# Substitutions in a nanobody against molybdenum cofactor guanylyltransferase

The starting design is a 119-residue nanobody that lays CDR3 along a strand of its target, molybdenum cofactor guanylyltransferase from Rhodobacterales, while CDR2 and the framework face a neighbouring helix. Every structure and binding effect described here is computed, not measured.

Target sequence: MTAPWVMILAGGGSRRMGGTDKALLPLAGHPLIAHVRDRIEPQAGAVAVNTNTLGGLAGIDLPCHPDTLPDRPGPLAGILTAIRWARELGDQPFVITVPADAPFLPGDLIPRLMLAADDPAHHAALAASGGRLHPVCGLWPTALADDLDRAIRGGTRRVTDWTTAIDARTANFPATDPDPFYNVNTPEDLTRAAAYLDGTT

Starting nanobody: QVQLAETGGGLVQPGGARTLSCAASESISSLNILGWYRQAPGKPRELVAEINTEGITKYGDSLKGRFTISRDNAANTVNLQMNNLAPEDTALYYCNAKRITTTVSLGYWGQGTQVTVSS

Backbone model:
Amino acid sequence: MTAPWVMILAGGGSRRMGGTDKALLPLAGHPLIAHVRDRIEPQAGAVAVNTNTLGGLAGIDLPCHPDTLPDRPGPLAGILTAIRWARELGDQPFVITVPADAPFLPGDLIPRLMLAADDPAHHAALAASGGRLHPVCGLWPTALADDLDRAIRGGTRRVTDWTTAIDARTANFPATDPDPFYNVNTPEDLTRAAAYLDGTT
Amino acid sequence: QVQLAETGGGLVQPGGARTLSCAASESISSLNILGWYRQAPGKPRELVAEINTEGITKYGDSLKGRFTISRDNAANTVNLQMNNLAPEDTALYYCNAKRITTTVSLGYWGQGTQVTVSS
């Protein structure tokens, strides 16, 4: 099996970090999304970004794809975009999504998701750590495109509502310090992330 | 399919220097980003250095200016000069290339070359 396709989900992000797209905020001299990219590219065969930012993300050497279902924004729309991208453009049996705000993702994320799914073409899997699910960090069979489209159009908004309905599996990761799924939502989070990258504290 | 082959690994004394080289099966000018990653035992693969077609470089956070990436178009290689090596630099070093289209960033990887710094 060739290495999986991965879409970084940047489209539903918070704007708590001022007028700048959160994915582009500098962390240790590099955009936040570049830290995510560097963690997942060794595990991936192809990478792209889901963003609804007009013109994409400036200065990032990654192709950008807006939501394929733009009138119903939210994390499920980003996952649907990843599924369609991987199926229609790559003929892939499954796709990986990761959030754009998690700079410490595990180096074994994708193999662990595949192991948890057991049959990735037919079963989804989500990451978890410390008893907490990370629903947008997951593995999705691309055959689920029409099912997900119907769920979104039928009013499903929460990722966990959909993943429960499809009986998604769970990949459990150690809750380290920092947690591998630590995400940056506030300026304080960014400062803390920078301290972790310094590695001496 | 782009094939990448690393050379230059081996055993090095602390404080020593080494140059890694990566040969590509097609012209390196056709690849958008060339780079080096490393993986130490029990750790994730991490960025060491990358260089784009315009010569713009990026280095991993932990390297403290000791490493330099360069491209050699005549030899069709991408090279990593490593100076002042320490036991923490012991790792399997991988050459990486990226081809970026409007649809995808495709990654290609070598099999890796081991650098071992004696402790």

Numbering runs sequentially along each chain and follows no antibody scheme. In CDR3, S105 and G107 pair backbone to backbone with target V47 and G45, and V104 rests against target W5, A46 and W85. Binder E50, K58 and K98 form salt bridges with R37, D38 and E41 of the helix, respectively. Framework Y37, R45 and W109 gather around target P42.

Each candidate is made from, and compared with, the best design so far, called the baseline.

1. For binding to the target, S105->N is predicted to be detrimental. Asparagine keeps this CDR3 position's backbone hydrogen bond to target V47 and adds contact with target P63. Although some contacts form elsewhere, binder I33, K58 and K98 lose their packing against target D61, H30 and E41, which suggests that the larger side chain shifts how the nanobody sits. Serine stays.

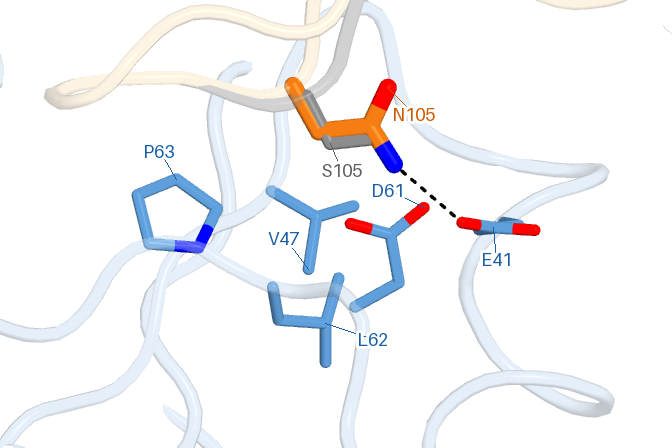
Binder S105->N, with the old side chain in gray, the new one in orange, and target E41, V47, D61, L62 and P63 in blue. These views use one predicted model apiece and draw its polar contacts as dashes; the text follows the consensus of the predictions, so the two can differ.

2. I100->P likely disfavors complex formation, and strongly. Isoleucine in CDR3 lies against target D61, whereas the proline variant cannot be placed reliably on the target. Proline restricts the backbone and removes an amide hydrogen, so a distorted loop is a plausible cause. The baseline is unchanged.

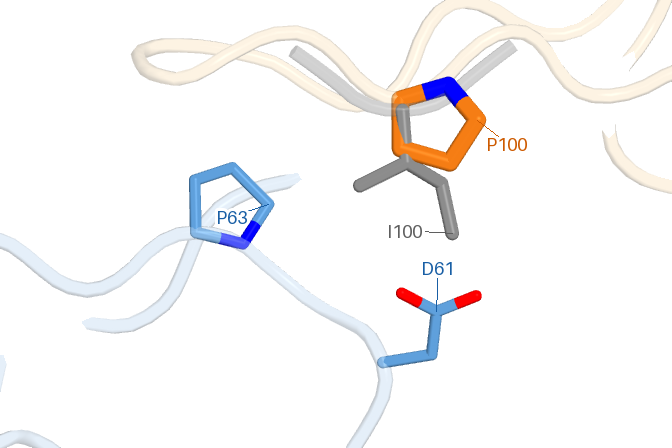
Binder I100->P beside target D61 and P63.

3. With G107->A, the binder is predicted to hold the target more firmly. This CDR3 position trades its backbone hydrogen bond with target G45 for packing against target E41. Binder Y59 gains a backbone hydrogen bond to target H30, while binder Y37 loses contact with target P42. The added methyl group may fill space that glycine leaves empty. A107 enters the baseline.

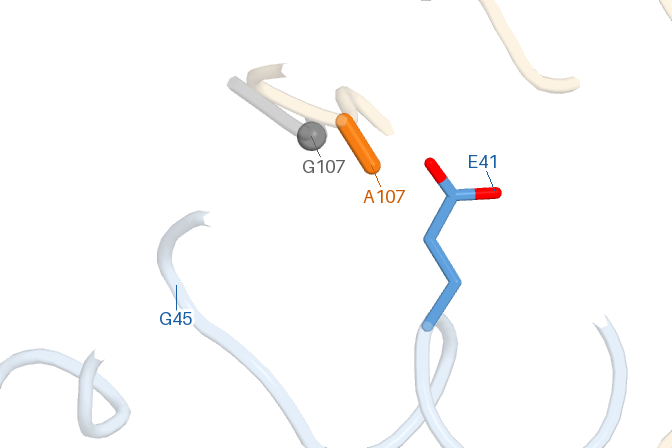
Binder G107->A with target E41 and G45.

4. Against the target, V104->E is computed to be a large regression from the baseline. Valine sits on the nonpolar patch of target W5, A46 and W85, and with glutamate no dependable arrangement of the complex emerges. Burying a charge between tryptophans is probably too costly. Valine is kept.

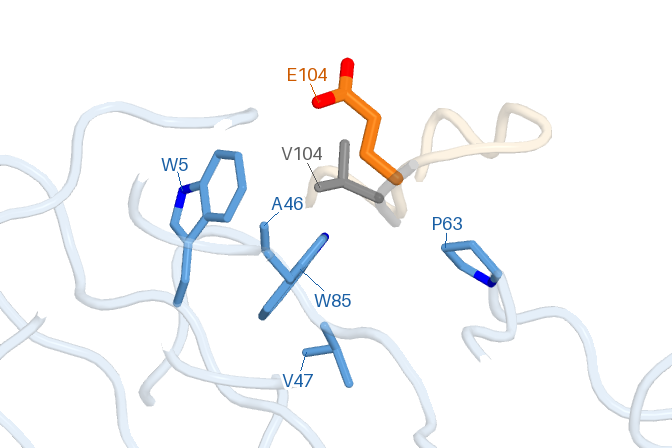
Binder V104->E among target W5, A46, V47, P63 and W85.

5. L106->F is expected to be detrimental to binding. Leucine in CDR3 contacts target A46, and phenylalanine also reaches target W5. However, the salt bridge from binder E50 to target R37 disappears, as does the hydrogen bond from binder Y59 to target H30. Accommodating the ring may disturb the CDR2 side of the interface. The substitution is dropped.

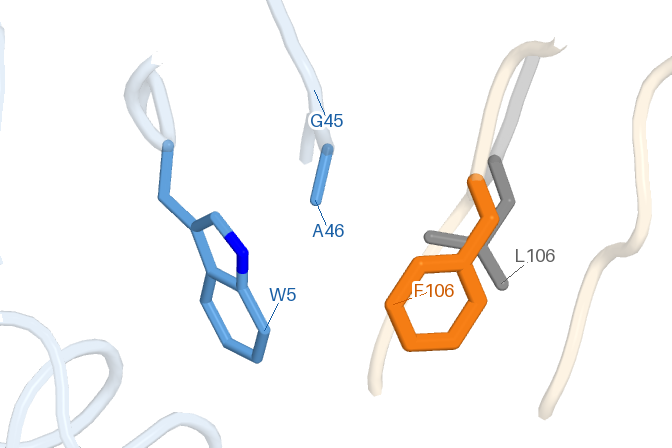
Binder L106->F near target W5, G45 and A46.

6. L106->M likely leaves complex formation about as it is. Methionine only grazes target G45 and A46, so leucine's closer contact with A46 appears to matter little when a flexible nonpolar chain of similar size replaces it. Leucine remains.

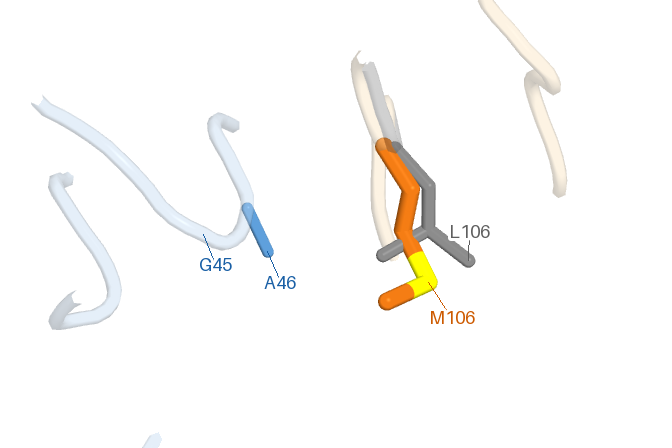
Binder L106->M next to target G45 and A46.

7. With T102->N and L106->A together, the modelled binder holds the target less firmly. CDR3 position 102 merely skims target P63 and H65 with either side chain. Alanine at 106 gives up the contact with target A46 and only brushes target G45. Lost nonpolar bulk could be responsible, but neither substitution is tested alone. Neither is carried forward.

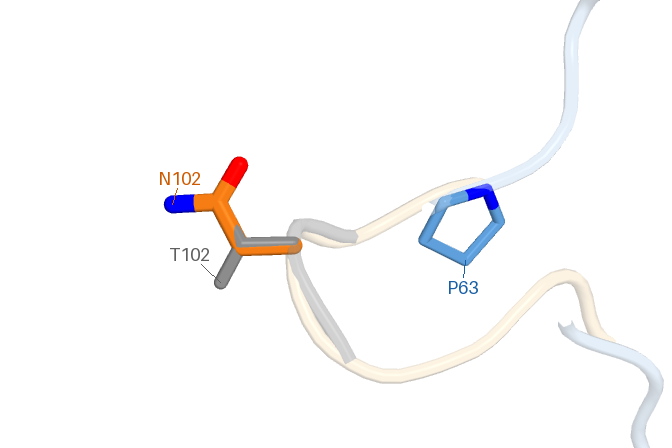
Binder T102->N with target P63.

8. E50->Y marks a large predicted regression from the baseline. In CDR2, glutamate's salt bridge with target R37 becomes a hydrogen bond and packing against the same arginine. Binder Y59 loses its bond to target H30, and binder A107 its contact with target E41. The missing charge, the bulky ring or both may be to blame. Glutamate stays.

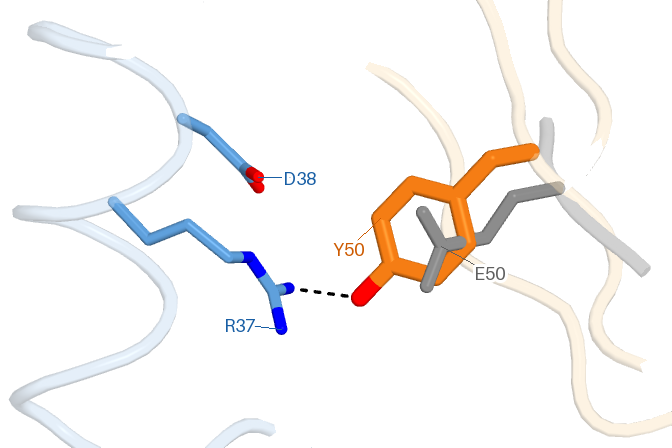
Binder E50->Y facing target R37 and D38.

9. For binding to the target, K58->R is predicted to be beneficial. Both side chains at this CDR2 position lie against target H30 and near the like charge of target R37. Arginine also makes the salt bridge to target D38 that lysine lacks in the current baseline, perhaps through its longer reach, and binder Y37 regains target P42. R58 joins the baseline.

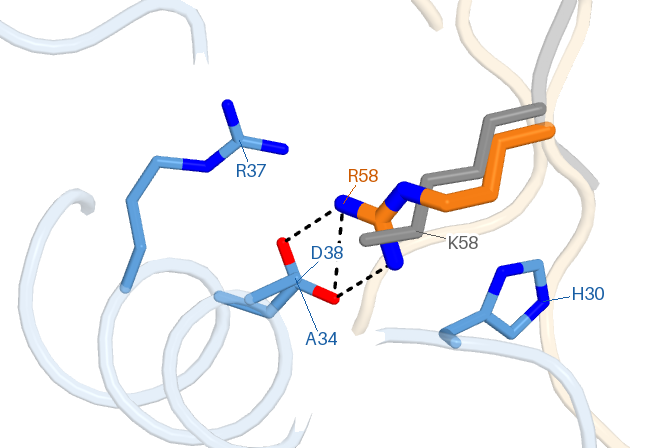
Binder K58->R alongside target H30, A34, R37 and D38.

10. R58->Y likely disfavors complex formation. Tyrosine rests on target H30 and A34, but offers target D38 a hydrogen bond in place of a salt bridge. Binder E50 and K98 also end up near like charges, target E41 and R37 respectively. Charge pairing seems more valuable here than extra packing, and arginine is retained.

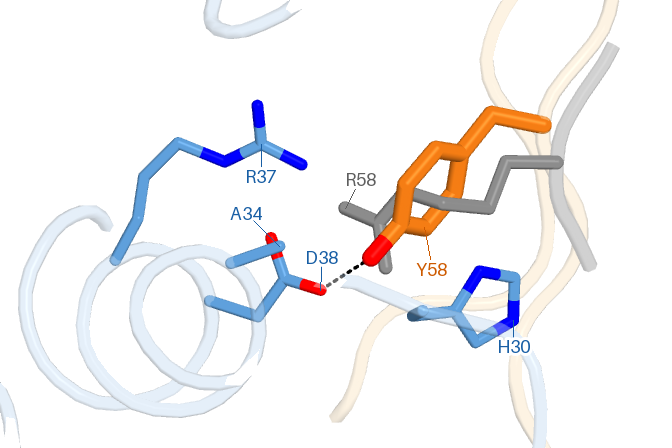
Binder R58->Y with target H30, A34, R37 and D38.

11. With I33->Y and A107->L, the binder is expected to hold the target more firmly. In CDR1, tyrosine hydrogen bonds to target D61, where isoleucine only packs. Leucine spreads across target E41, A44, G45 and A46 and restores the backbone bond with G45. Framework R45 gains a hydrogen bond to the backbone of target P42, although binder E50 loses its salt bridge with target R37. The gain cannot be assigned to either substitution alone, and both pass into the baseline.

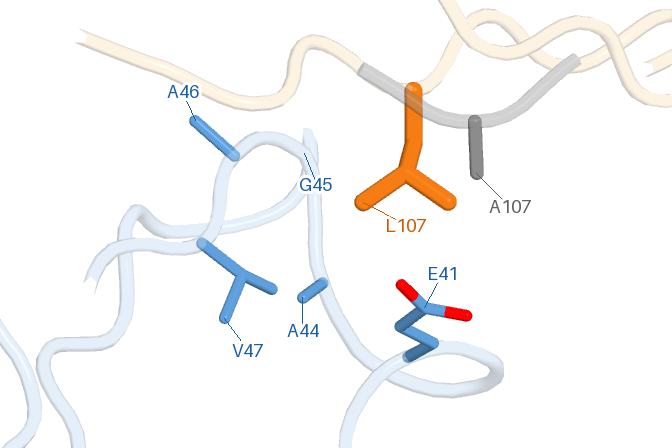
Binder A107->L among target E41, A44, G45, A46 and V47.

12. T102->S gives essentially no change from the baseline in computed binding. Threonine and serine both make only glancing contact with target P63, so the methyl group probably contributes little. Threonine is kept.

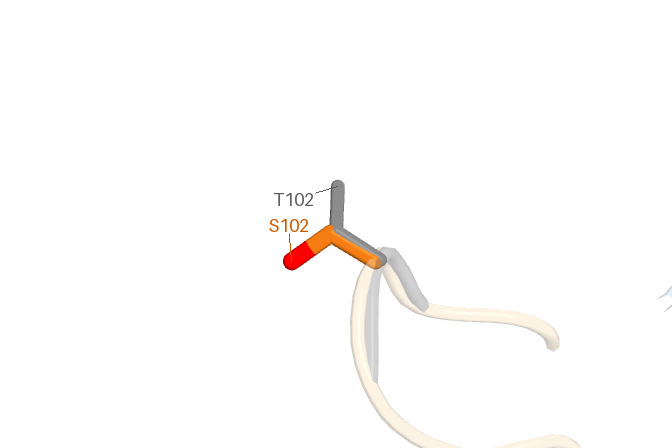
Binder T102->S, with no target residue close enough to draw.

13. K98->H is predicted to be highly detrimental to binding. Lysine in CDR3 forms a salt bridge with target E41, which the shorter, mostly uncharged histidine hardly reaches. Binder L107 also loses contact with target A44. The broken charge pair is the likeliest explanation, and lysine stays.

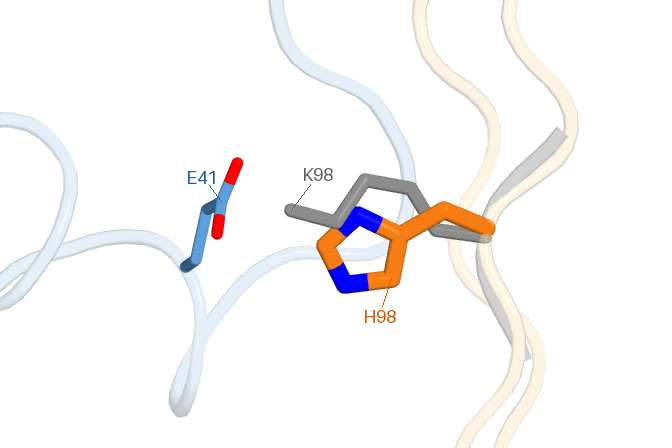
Binder K98->H beside target E41.

14. L106->I likely leaves complex formation much the same. In this baseline leucine only brushes target W5, G45 and A46, and isoleucine touches the latter two just as lightly. Exchanging these isomers alters little at the interface, and the baseline stands.

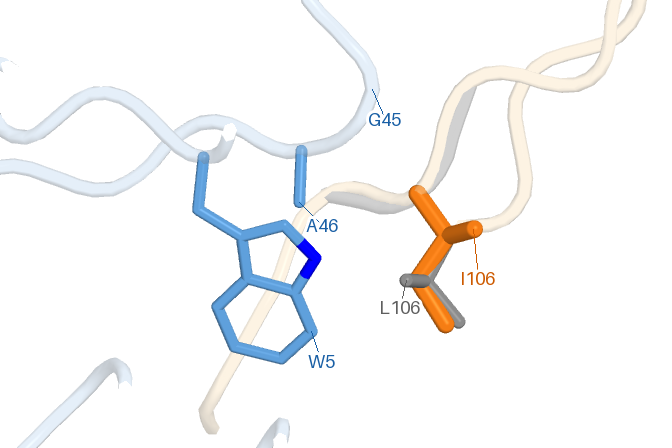
Binder L106->I near target W5, G45 and A46.

15. With K98->R and T103->L, the binder is predicted to hold the target far less firmly. Arginine keeps the salt bridge with target E41 but brings its charge close to target R37. Leucine preserves threonine's backbone hydrogen bonds to target H65 and W85 and its packing against target H65 and L89. Repulsion at position 98 is one possibility, but the contacts do not clearly explain so large a drop, and the two effects cannot be separated. Neither substitution is adopted.

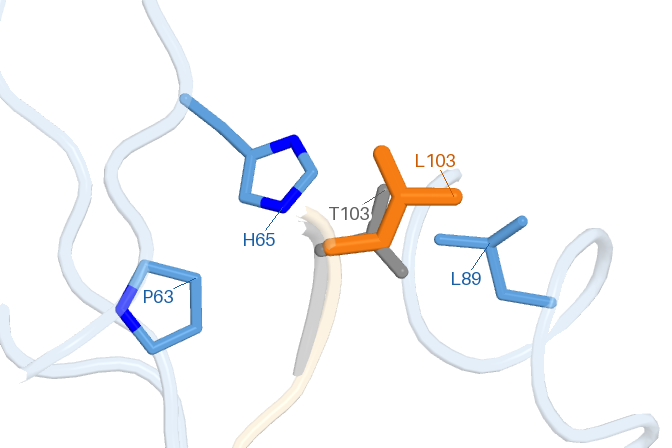
Binder T103->L with target P63, H65 and L89.

The best design overall is candidate 11, which differs from the start by I33->Y, K58->R and G107->L, the last by way of alanine. Its interface is modelled with confidence, and its predicted binding is far better than that of the starting design.

Final nanobody: QVQLAETGGGLVQPGGARTLSCAASESISSLNYLGWYRQAPGKPRELVAEINTEGITRYGDSLKGRFTISRDNAANTVNLQMNNLAPEDTALYYCNAKRITTTVSLLYWGQGTQVTVSS

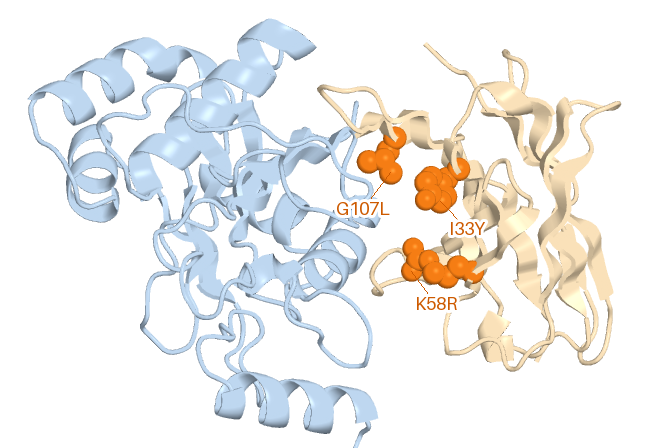
The whole final complex, with the target in pale blue, the binder in pale orange and the side chains that differ from the start as orange spheres.

The predictions favor a binder whose CDR3 backbone bonds to target G45, V47, H65 and W85, with nonpolar side chains alongside: valine at 104 against target W5 and W85, isoleucine at 100, and more bulk than glycine at 107. Leucine at 107 does best, in combination with a tyrosine at 33 that hydrogen bonds to target D61. Along the helix, they favor arginine at 58 for target D38 and lysine at 98 for target E41, with framework Y37, R45 and W109 around target P42.

Binder position 102 tolerates serine, and 106 accepts nonpolar chains of about leucine's size. The predictions argue against proline at 100, glutamate at 104, asparagine at 105, phenylalanine at 106, tyrosine at 50 or 58, and histidine at 98, as well as the pairs N102 with A106 and R98 with L103. Added contact at one position is a poor guide when charge pairs or packing are lost elsewhere.